Scientist: Let's start with what we have. The target is protein-tyrosine-phosphatase from Phycisphaerae, possibly one domain of it: MTAPSARSILFVCMGNICRSPMAEAMFKHQAVLRGVEGEFTVDSAGTGGWHAGSPPDERMQQTARKHGVDMDCRARQVRSSDFREFDLIICMDRENHANLLRAGAPPDRTRLMLDYHPDDRHQEVPDPYYGEHDGFQLVFELLQVGCEGLLDDLLSSDS
The starting binder is a 76-residue minibinder: SLTREEEEELEDLNMELVQLSILRIRLRFLRRLLREGLRSGRMSFRAIIQIIIDIIKVIRDIRETARRIRAYRRRR

Co-folded model of the target and the binder:
């Protein structure tokens, strides 16, 4: 297998405790299931730094655990070096996208998570933090499909 | 014709300015959420307390970010 063009992926949301850690864990989980975990470097970060050092939100962790997915990262803020070091930067909503571009993220390598979701009626992954409890399940489901599409794209473009 | 160090300093300053903007937007959002929750009477006591804690944290983060921006400007 030749090395694909995108082998390092940074998932980004606002706080890096709900959406982007879930995307990181989901992508890693799916890569394990396909036997390709070792081909990717995967991380997540937030446009804001106010949760830096924290584990993922407990409600997001509970939702992930129900589906056999473990979340074991610590929150951090994006750094300018991320824009040089990661092949792809995948963000959750248009606000994330705009803030990343203002921060210097490369437009040609900064993409929306749900661009990889086959149903184009789903444009953004909503922030569940201050919402009702079922928002975490919706986030999980959107990211499950979005990460599958991303992984399909990365693996098929290399073959 | 900036050096690599000068480019990195400008990138870091820009990141801090973007962070300050994000924090200010978050503060406005949290204050609106608190006012609406108190007015409606539908928000639980625990949710109100969590929003107040988050407001306190964001104010602290704004001050720290502003301090870092001032430090960058003094070095110039």
């Amino acid at each position: 297998m030749t090395a694909p063009s995108a082998r390092s992926i940074l998932f980004v949301c606002m706080g890096n405790i709900c959406r982007s850690p879930m995307a990181e864990a989901m992508f890693k989980h799916q890569a394990v299931l396909r036997g390709v975990e070792g081909e990717f470097t995967v991380d997540s970060a937030g446009t804001g730094g106010w949760h830096a050092g924290s584990p993922p939100d407990e409600r997001m962790q509970q939702t992930a655990r129900k589906h056999g997915v473990d979340m074991d990262c610590r929150a951090r803020q994006v750094r300018s070096s991320d824009f040089r070091e990661f092949d792809l930067i995948i963000c959750m909503d248009r606000e994330n996208h705009a803030n990343l571009l203002r921060a210097g993220a490369p437009p040609d390598r900064t993409r929306l998570m749900l661009d990889y979701h086959p149903d184009d009626r789903h444009q953004e992954v909503p922030d569940p933090y201050y919402g009702e409890h079922d928002g975490f399940q919706l986030v999980f489901e959107l990211l499950q499909v979005g990460c599958e599409g991303l992984l399909d794209d990365l693996l098929s473009s290399d073959s | 014709s900036l050096t690599r160090e000068e480019e990195e300093e400008l990138e870091d300053l820009n990141m801090e300015l973007v962070q300050l903007s994000i924090l200010r937007i978050r503060l406005r959002f949290l204050r609106r959420l608190l006012r609406e929750g108190l007015r409606s009477g539908r928000m639980s006591f625990r949710a109100i307390i969590q929003i107040i804690i988050d407001i306190i944290k964001v104010i602290r983060d704004i001050r720290e970010t502003a301090r870092r921006i001032r430090a960058y400007r003094r070095r110039r």
How does it sit on the target?

Colleague: It lies on the target with two helices. Helix 1 does most of the work. Near its start, the binder's Glu11 forms a salt bridge with the target's Arg84, and Asn14 hydrogen-bonds to the backbone of the target's Arg102. Further along, Met15, Val18, Ile22 and Leu23 pack on a surface that includes the target's Val78, Ala103, Thr47 and Trp50. Then Phe29, Leu30 and Leu33 gather around the target's Tyr130, which helix 2 also reaches through Ile51 and Asp54. Keep in mind that the complexes and the binding outcomes we discuss all come from computer models, not from measurements.

Scientist: Thinking about aspartate 54 to methionine for the binder, in helix 2. Worth it?

Colleague: Probably not; binding is predicted to fall sharply. In the baseline, Asp54 hydrogen-bonds to the target's Tyr130. The model can't place the methionine variant reliably, so its new contacts are unknown. A likely reason is that methionine has no polar group to replace that hydrogen bond. The baseline stays as it is.

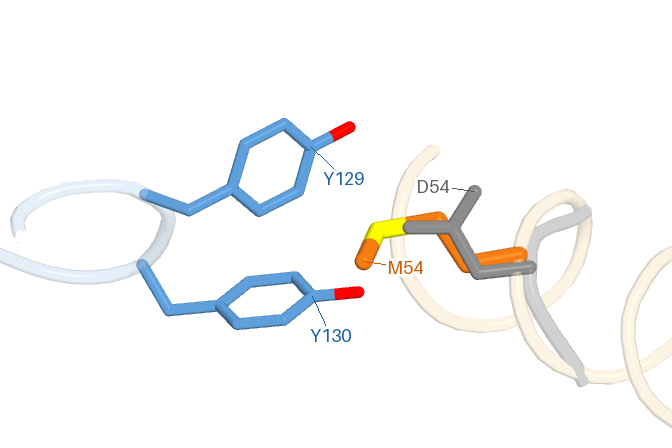
Aspartate 54 to methionine, laid onto the earlier design's pose, with the old side chain in gray, the new one in orange, and the target's Tyr129 and Tyr130 in blue. Here and below, any dashes link polar atoms that lie close in one sampled model; the description keeps to bonds found in a majority of the models.

Scientist: How would you characterise the impact of asparagine 14 to methionine, in helix 1, on the bound state?

Colleague: The bound state is predicted to be destabilised. Asn14 loses its hydrogen bond to the backbone of the target's Arg102, and Met14 finds no lasting contact of its own. Elsewhere, Phe29 no longer packs on the target's Tyr130, though Asp54 now does. Methionine is nonpolar, which probably suits this spot poorly. The baseline is unchanged.

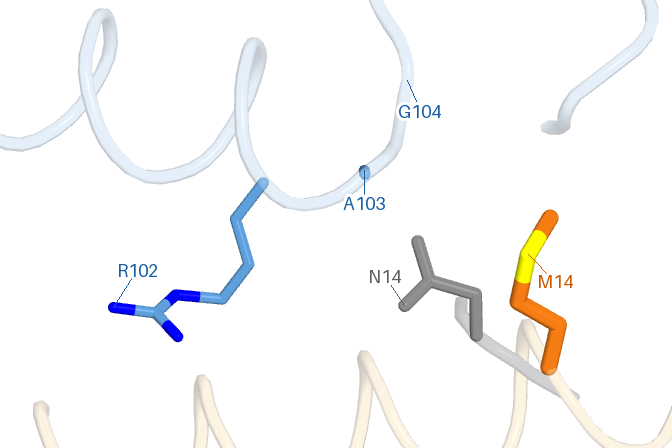
Asparagine 14 to methionine, shown with the target's Arg102, Ala103 and Gly104.

Scientist: True or false: isoleucine 22 to aspartate, in the middle of helix 1, strengthens binding to the target.

Colleague: False; binding is predicted to get much weaker. Ile22 packs on the target's Thr47, Trp50 and Asn99, and the model gives no dependable position for the aspartate. Putting a negative charge where a greasy side chain was packed is the probable cause. We keep the baseline.

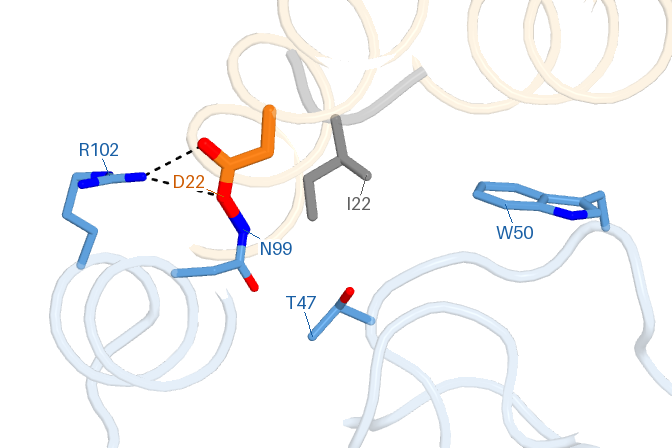
Isoleucine 22 to aspartate, shown with the target's Thr47, Trp50, Asn99 and Arg102.

Scientist: Thinking about glutamine 19 to lysine for the binder, also in helix 1. Worth it?

Colleague: Probably not; binding is predicted to fall. Gln19 hydrogen-bonds to the target's Gln77. Lys19 still packs against that residue, but the hydrogen bond is gone. Lysine is longer and charged, so it may be a poorer partner for a neutral glutamine. The baseline holds.

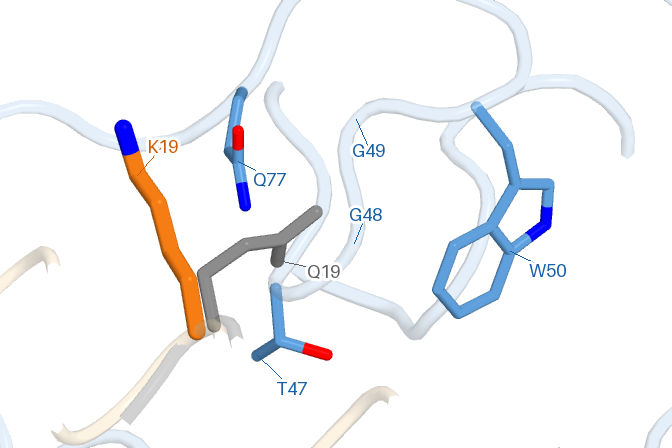
Glutamine 19 to lysine, shown with the target's Thr47, Gly48, Gly49, Trp50 and Gln77.

Scientist: How would you characterise the impact of leucine 30 to phenylalanine, further down helix 1, on the bound state?

Colleague: The bound state is predicted to be strongly destabilised. Leu30 packs on the target's Tyr130. An aromatic partner for a tyrosine sounds attractive, but the model has no trustworthy placement for Phe30. My inference is that the bulkier ring doesn't fit where leucine does. The baseline stays.

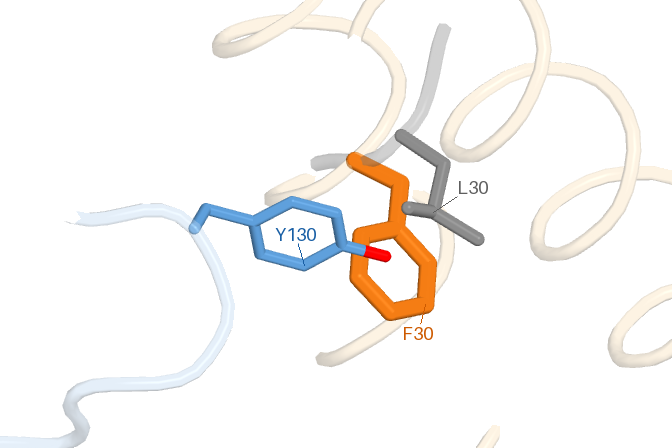
Leucine 30 to phenylalanine, shown with the target's Tyr130.

Scientist: True or false: asparagine 14 to aspartate together with leucine 30 to tyrosine, both in helix 1, strengthens binding to the target.

Colleague: False; binding is predicted to get much weaker. The baseline has Asn14 hydrogen-bonded to the backbone of the target's Arg102 and Leu30 packed on the target's Tyr130. Neither replacement is placed with any certainty. Tyrosine is larger than leucine, as phenylalanine is, so size may again be a problem, but the pair doesn't tell us how much each mutation contributes. Neither is kept.

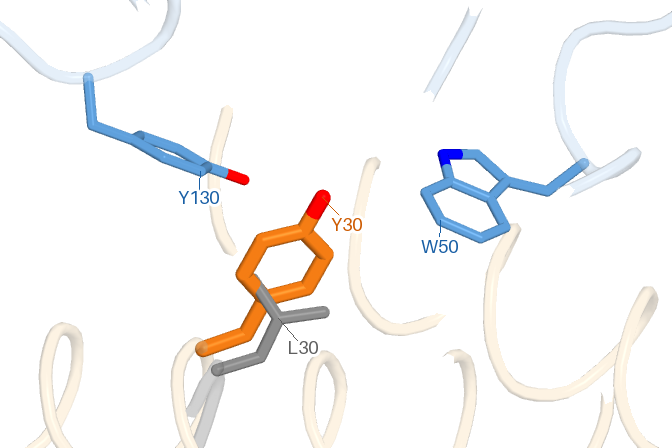
Leucine 30 to tyrosine, shown with the target's Trp50 and Tyr130.

Scientist: Thinking about methionine 15 to glutamine with glutamine 50 to leucine for the binder, one in each helix. Worth it?

Colleague: Probably not; binding is predicted to fall. Met15 packs on the target's Val78, Arg79 and Ala103, while Gln50 has only a marginal contact with the target's Tyr129. The new side chains can't be positioned with confidence. Swapping a nonpolar side chain for a polar one at 15 is a plausible cause, though the two mutations aren't separated. The baseline remains.

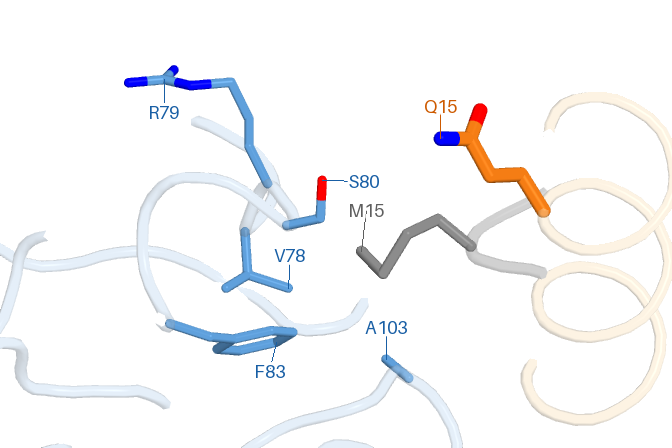
Methionine 15 to glutamine, shown with the target's Val78, Arg79, Ser80, Phe83 and Ala103.

Scientist: How would you characterise the impact of aspartate 61 to glutamine, in helix 2, on the bound state?

Colleague: The bound state is predicted to be stabilised. Asp61 has little to do with the target beyond a slight touch on Trp50. Gln61 hydrogen-bonds to the backbone of the target's Gly49 and Trp50, and packs on Gly49. In helix 1, Asp12 gains a hydrogen bond to the target's Ser80, Met15 now packs on Ser80, and Gln19 packs on Gln77. A longer, neutral, polar side chain seems to suit this stretch of backbone. This design becomes the baseline.

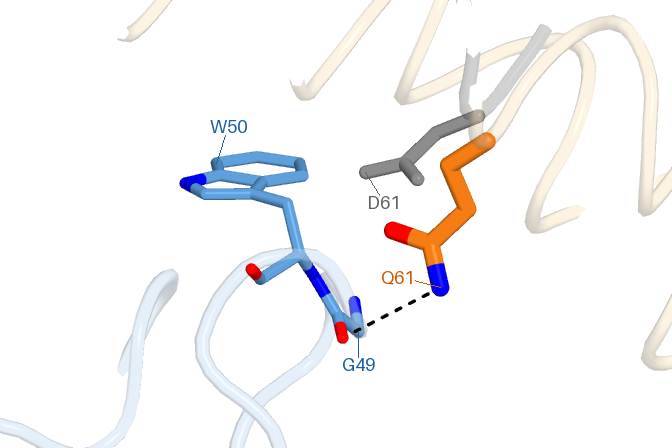
Aspartate 61 to glutamine, shown with the target's Gly49 and Trp50.

Scientist: True or false: arginine 26 to leucine with leucine 33 to methionine, both in helix 1, strengthens binding to the target.

Colleague: False; binding is predicted to be essentially unchanged. Arg26 packs on the target's Met14 and Trp50, and Leu26 keeps only Trp50. Met33 packs on the target's Tyr130 just as Leu33 does, plausibly because both are flexible and nonpolar. Some contacts from Ile22 and Gln61 to the target's Trp50 and Gly49 disappear, so the contacts don't explain why the prediction holds level. The baseline doesn't change.

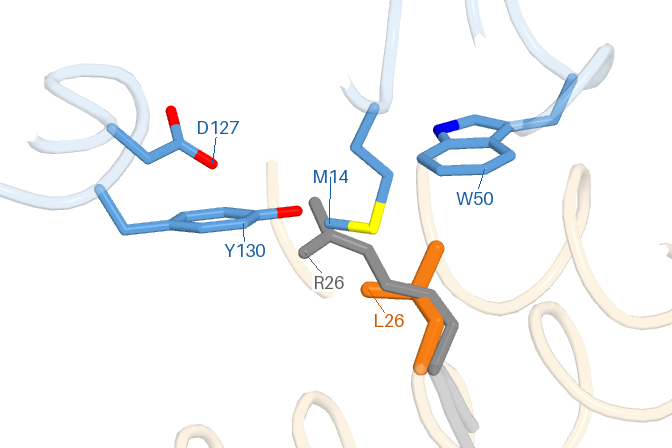
Arginine 26 to leucine, shown with the target's Met14, Trp50, Asp127 and Tyr130.

Scientist: Thinking about leucine 23 to isoleucine with arginine 26 to isoleucine for the binder, close together in helix 1. Worth it?

Colleague: Probably not; binding is predicted to fall sharply. Leu23 packs on the target's Trp50, and Arg26 on Met14 and Trp50; neither isoleucine makes a lasting contact. The whole binder shifts, and Asn14 loses its hydrogen bond to the backbone of Arg102. Phe29 and Gln50 pick up packing on Met14 and Tyr129, which evidently doesn't compensate. Isoleucine is shorter than arginine and may not reach as far, but the blame can't be divided. We stay with the baseline.

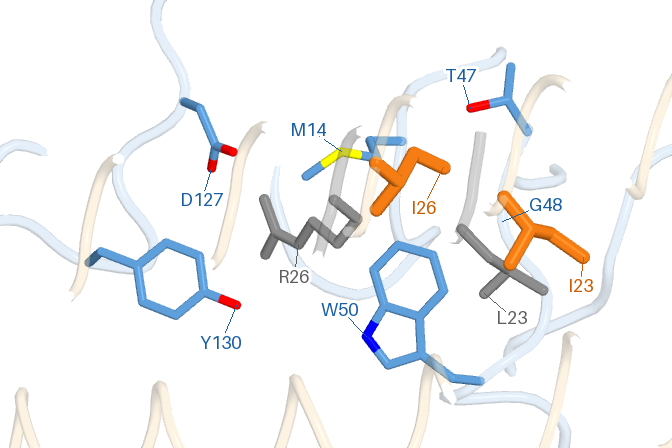
Leucine 23 to isoleucine and arginine 26 to isoleucine, shown with the target's Met14, Thr47, Gly48, Trp50, Asp127 and Tyr130.

Scientist: How would you characterise the impact of leucine 23 to tyrosine, in helix 1, with methionine 43 to arginine, in the loop between the helices, on the bound state?

Colleague: The bound state is predicted to be stabilised. Leu23 packs only on the target's Trp50. Tyr23 packs on Gly48 and Trp50, and hydrogen-bonds to Gln77 and to the backbone of Gly49. Met43 has no settled contact, whereas Arg43 hydrogen-bonds to the backbone of the target's Tyr130. Arg26 also gains a salt bridge with the target's Asp127, while Gln61 loses its backbone hydrogen bonds. Tyrosine probably helps by being both aromatic and polar, but the two mutations share the credit. Both go into the new baseline.

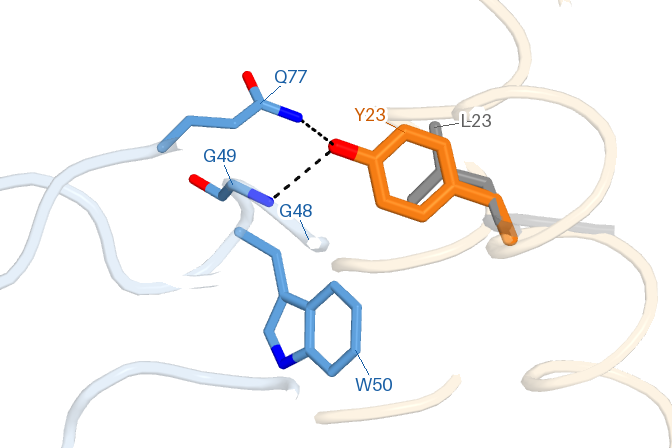
Leucine 23 to tyrosine, shown with the target's Gly48, Gly49, Trp50 and Gln77.

Scientist: True or false: aspartate 12 to glutamate with methionine 15 to arginine, both in helix 1, strengthens binding to the target.

Colleague: False; binding is predicted to get much weaker. Asp12 hydrogen-bonds to the target's Ser80, and Met15 packs on Arg79, Ser80, Phe83 and Ala103. The model is unsure where either new side chain goes. A positive charge at 15 would sit near the target's own Arg79, a likely source of repulsion, though glutamate 12 may matter too. The baseline is kept.

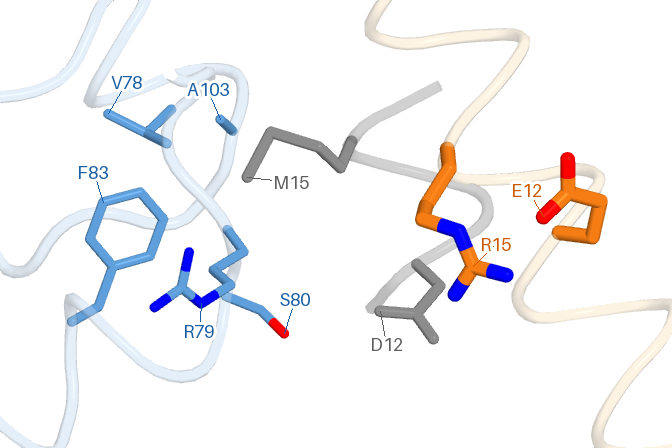
Aspartate 12 to glutamate and methionine 15 to arginine, shown with the target's Val78, Arg79, Ser80, Phe83 and Ala103.

Scientist: Thinking about isoleucine 22 to histidine for the binder, in helix 1. Worth it?

Colleague: Probably not; binding is predicted to fall sharply. This one is instructive, because His22 still packs on the target's Met14, Thr47 and Asn99, as Ile22 does, and even adds hydrogen bonds to Thr47 and Asn99. Against that, Arg26 loses its salt bridge with Asp127 and Lys57 its packing on Trp50. As with aspartate, a polar side chain probably pays a price in a place that suits a greasy one. The baseline stands.

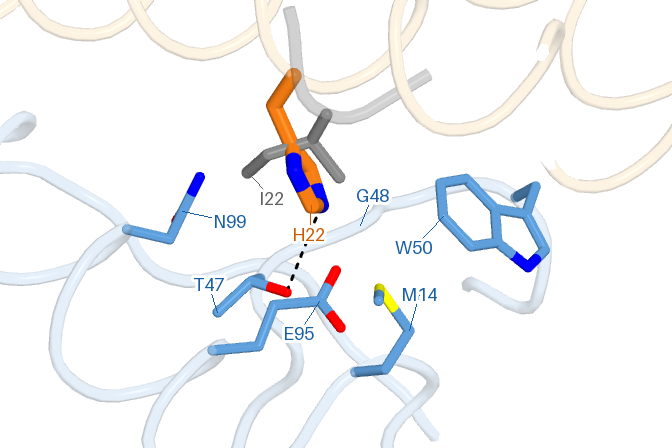
Isoleucine 22 to histidine, shown with the target's Met14, Thr47, Gly48, Trp50, Glu95 and Asn99.

Scientist: How would you characterise the impact of methionine 15 to leucine, in helix 1, with phenylalanine 45 to proline, near the start of helix 2, on the bound state?

Colleague: The bound state is predicted to be stabilised. Met15 packs on the target's Arg79, Ser80, Phe83 and Ala103; Leu15 packs on Val78 and Arg79. Position 45 has no settled contact before or after. Leucine keeps position 15 nonpolar, but the contacts don't explain the gain, and the two mutations aren't tested apart. Both are carried forward in the new baseline.

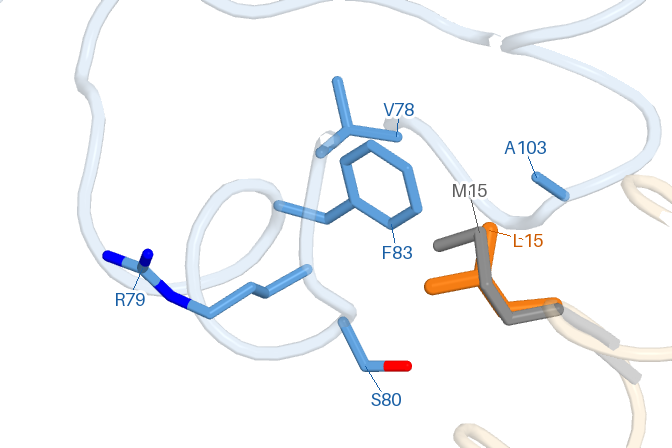
Methionine 15 to leucine, shown with the target's Val78, Arg79, Ser80, Phe83 and Ala103.

Scientist: True or false: arginine 26 to glutamate with leucine 30 to threonine, both in helix 1, strengthens binding to the target.

Colleague: False; binding is predicted to get much weaker. Arg26 packs on the target's Met14 and Trp50 and forms a salt bridge with Asp127, and Leu30 packs on Tyr130. Neither new residue has a reliable position. Glutamate reverses the charge facing Asp127, so repulsion is a fair inference, with threonine's share unknown. Neither mutation is adopted.

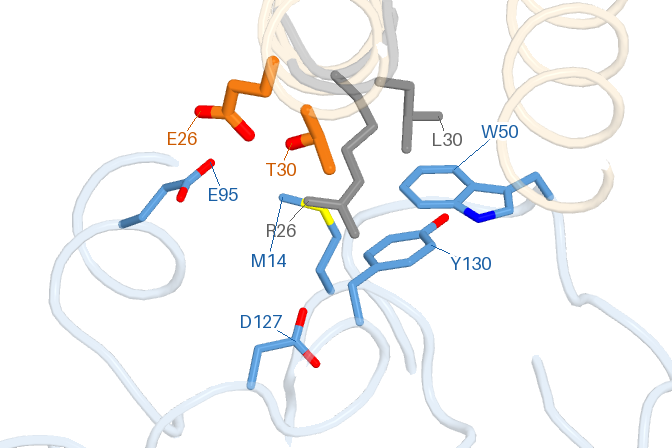
Arginine 26 to glutamate and leucine 30 to threonine, laid onto the earlier design's pose, with the target's Met14, Trp50, Glu95, Asp127 and Tyr130.

Scientist: Thinking about glutamate 36 to aspartate for the binder, toward the end of helix 1. Worth it?

Colleague: Not for binding; no change is expected. Neither Glu36 nor Asp36 has a settled contact with the target, and the charge is the same, which probably accounts for the flat result. The baseline is left alone.

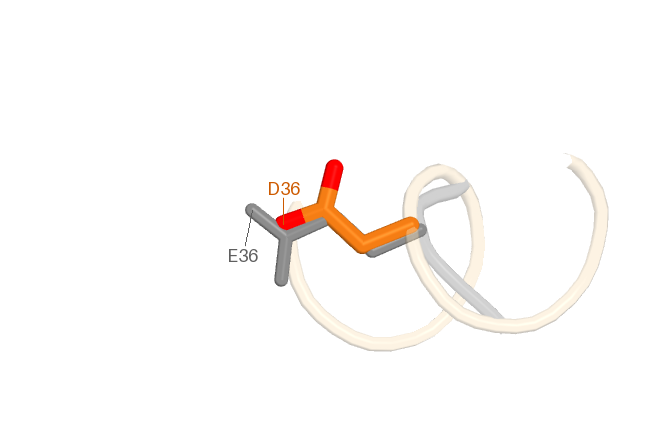
Glutamate 36 to aspartate, with no target residue close enough to be drawn.

Scientist: How would you characterise the impact of glutamate 11 to alanine with leucine 30 to threonine, both in helix 1, on the bound state?

Colleague: The bound state is predicted to be strongly destabilised. Glu11 forms a salt bridge with the target's Arg84, and its backbone hydrogen-bonds to Ser80; Ala11 has neither. Thr30 still packs on Tyr130. The binder shifts, so Asn14 and Val18 lose their contacts with the target's Arg102 and Ala103, while Arg26 turns to Asp93 and Glu95. Alanine has no charge to offer Arg84, a likely part of the loss, but threonine 30 may contribute. The baseline stays.

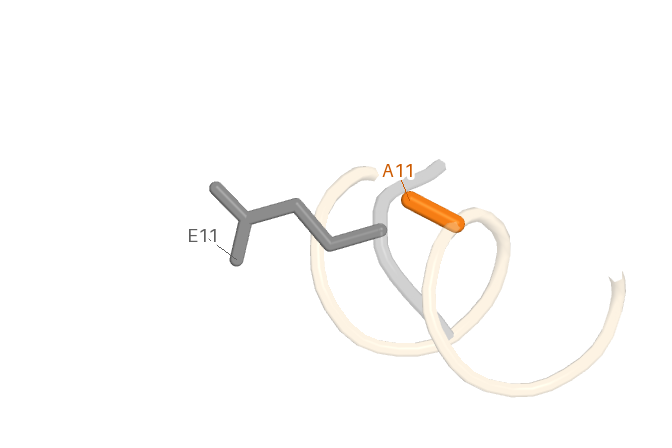
Glutamate 11 to alanine, with the old binder laid onto the new pose and no target residue close enough to be drawn.

Scientist: So which design comes out on top?

Colleague: The one carrying leucine 15, tyrosine 23, arginine 43, proline 45 and glutamine 61. It is predicted to bind far better than the starting design, and the model is confident of its interface: SLTREEEEELEDLNLELVQLSIYRIRLRFLRRLLREGLRSGRRSPRAIIQIIIDIIKVIRQIRETARRIRAYRRRR

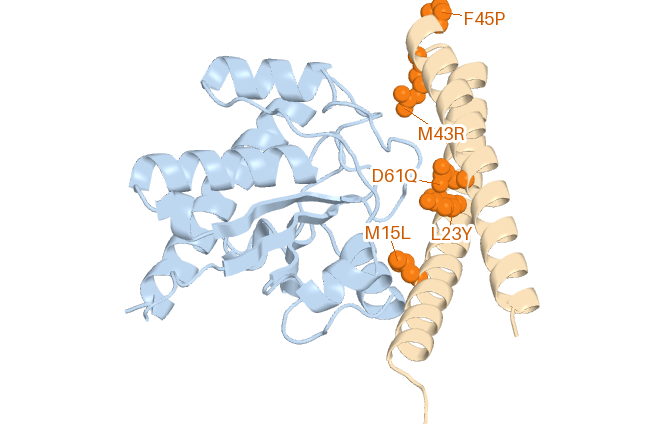
The whole final complex, with the target in pale blue, the binder in pale orange, and the side chains that differ from the start as orange spheres.

Scientist: What does this target want from a binder, then?

Colleague: The predictions favor a helix 1 that is nonpolar where it packs and polar only at certain points. Position 22 should stay greasy: aspartate and histidine each do badly alone, even though histidine gains hydrogen bonds. Position 30, against the target's Tyr130, favors leucine; phenylalanine alone is strongly disfavored, and tyrosine and threonine appear only in poor pairs. Position 15 also seems to want a nonpolar side chain, with leucine in a favorable pair and glutamine and arginine in unfavorable ones.

Among the polar positions, asparagine 14, glutamine 19 and aspartate 54 are best left alone, since a single replacement at each is predicted to hurt. Glutamine 61 is the clearest gain, because it is tested by itself. Tyrosine 23 and arginine 43 look useful beside the target's Gly49 and Tyr130, but only as a pair. Glutamate 11 probably matters for facing Arg84. At 26, arginine suits the acidic Asp127, though leucine was tolerated before that salt bridge appeared; glutamate and isoleucine both sit in poor pairs. Above all, avoid placing charge in the greasy patches, and don't count on an added hydrogen bond to make up for lost nonpolar fit.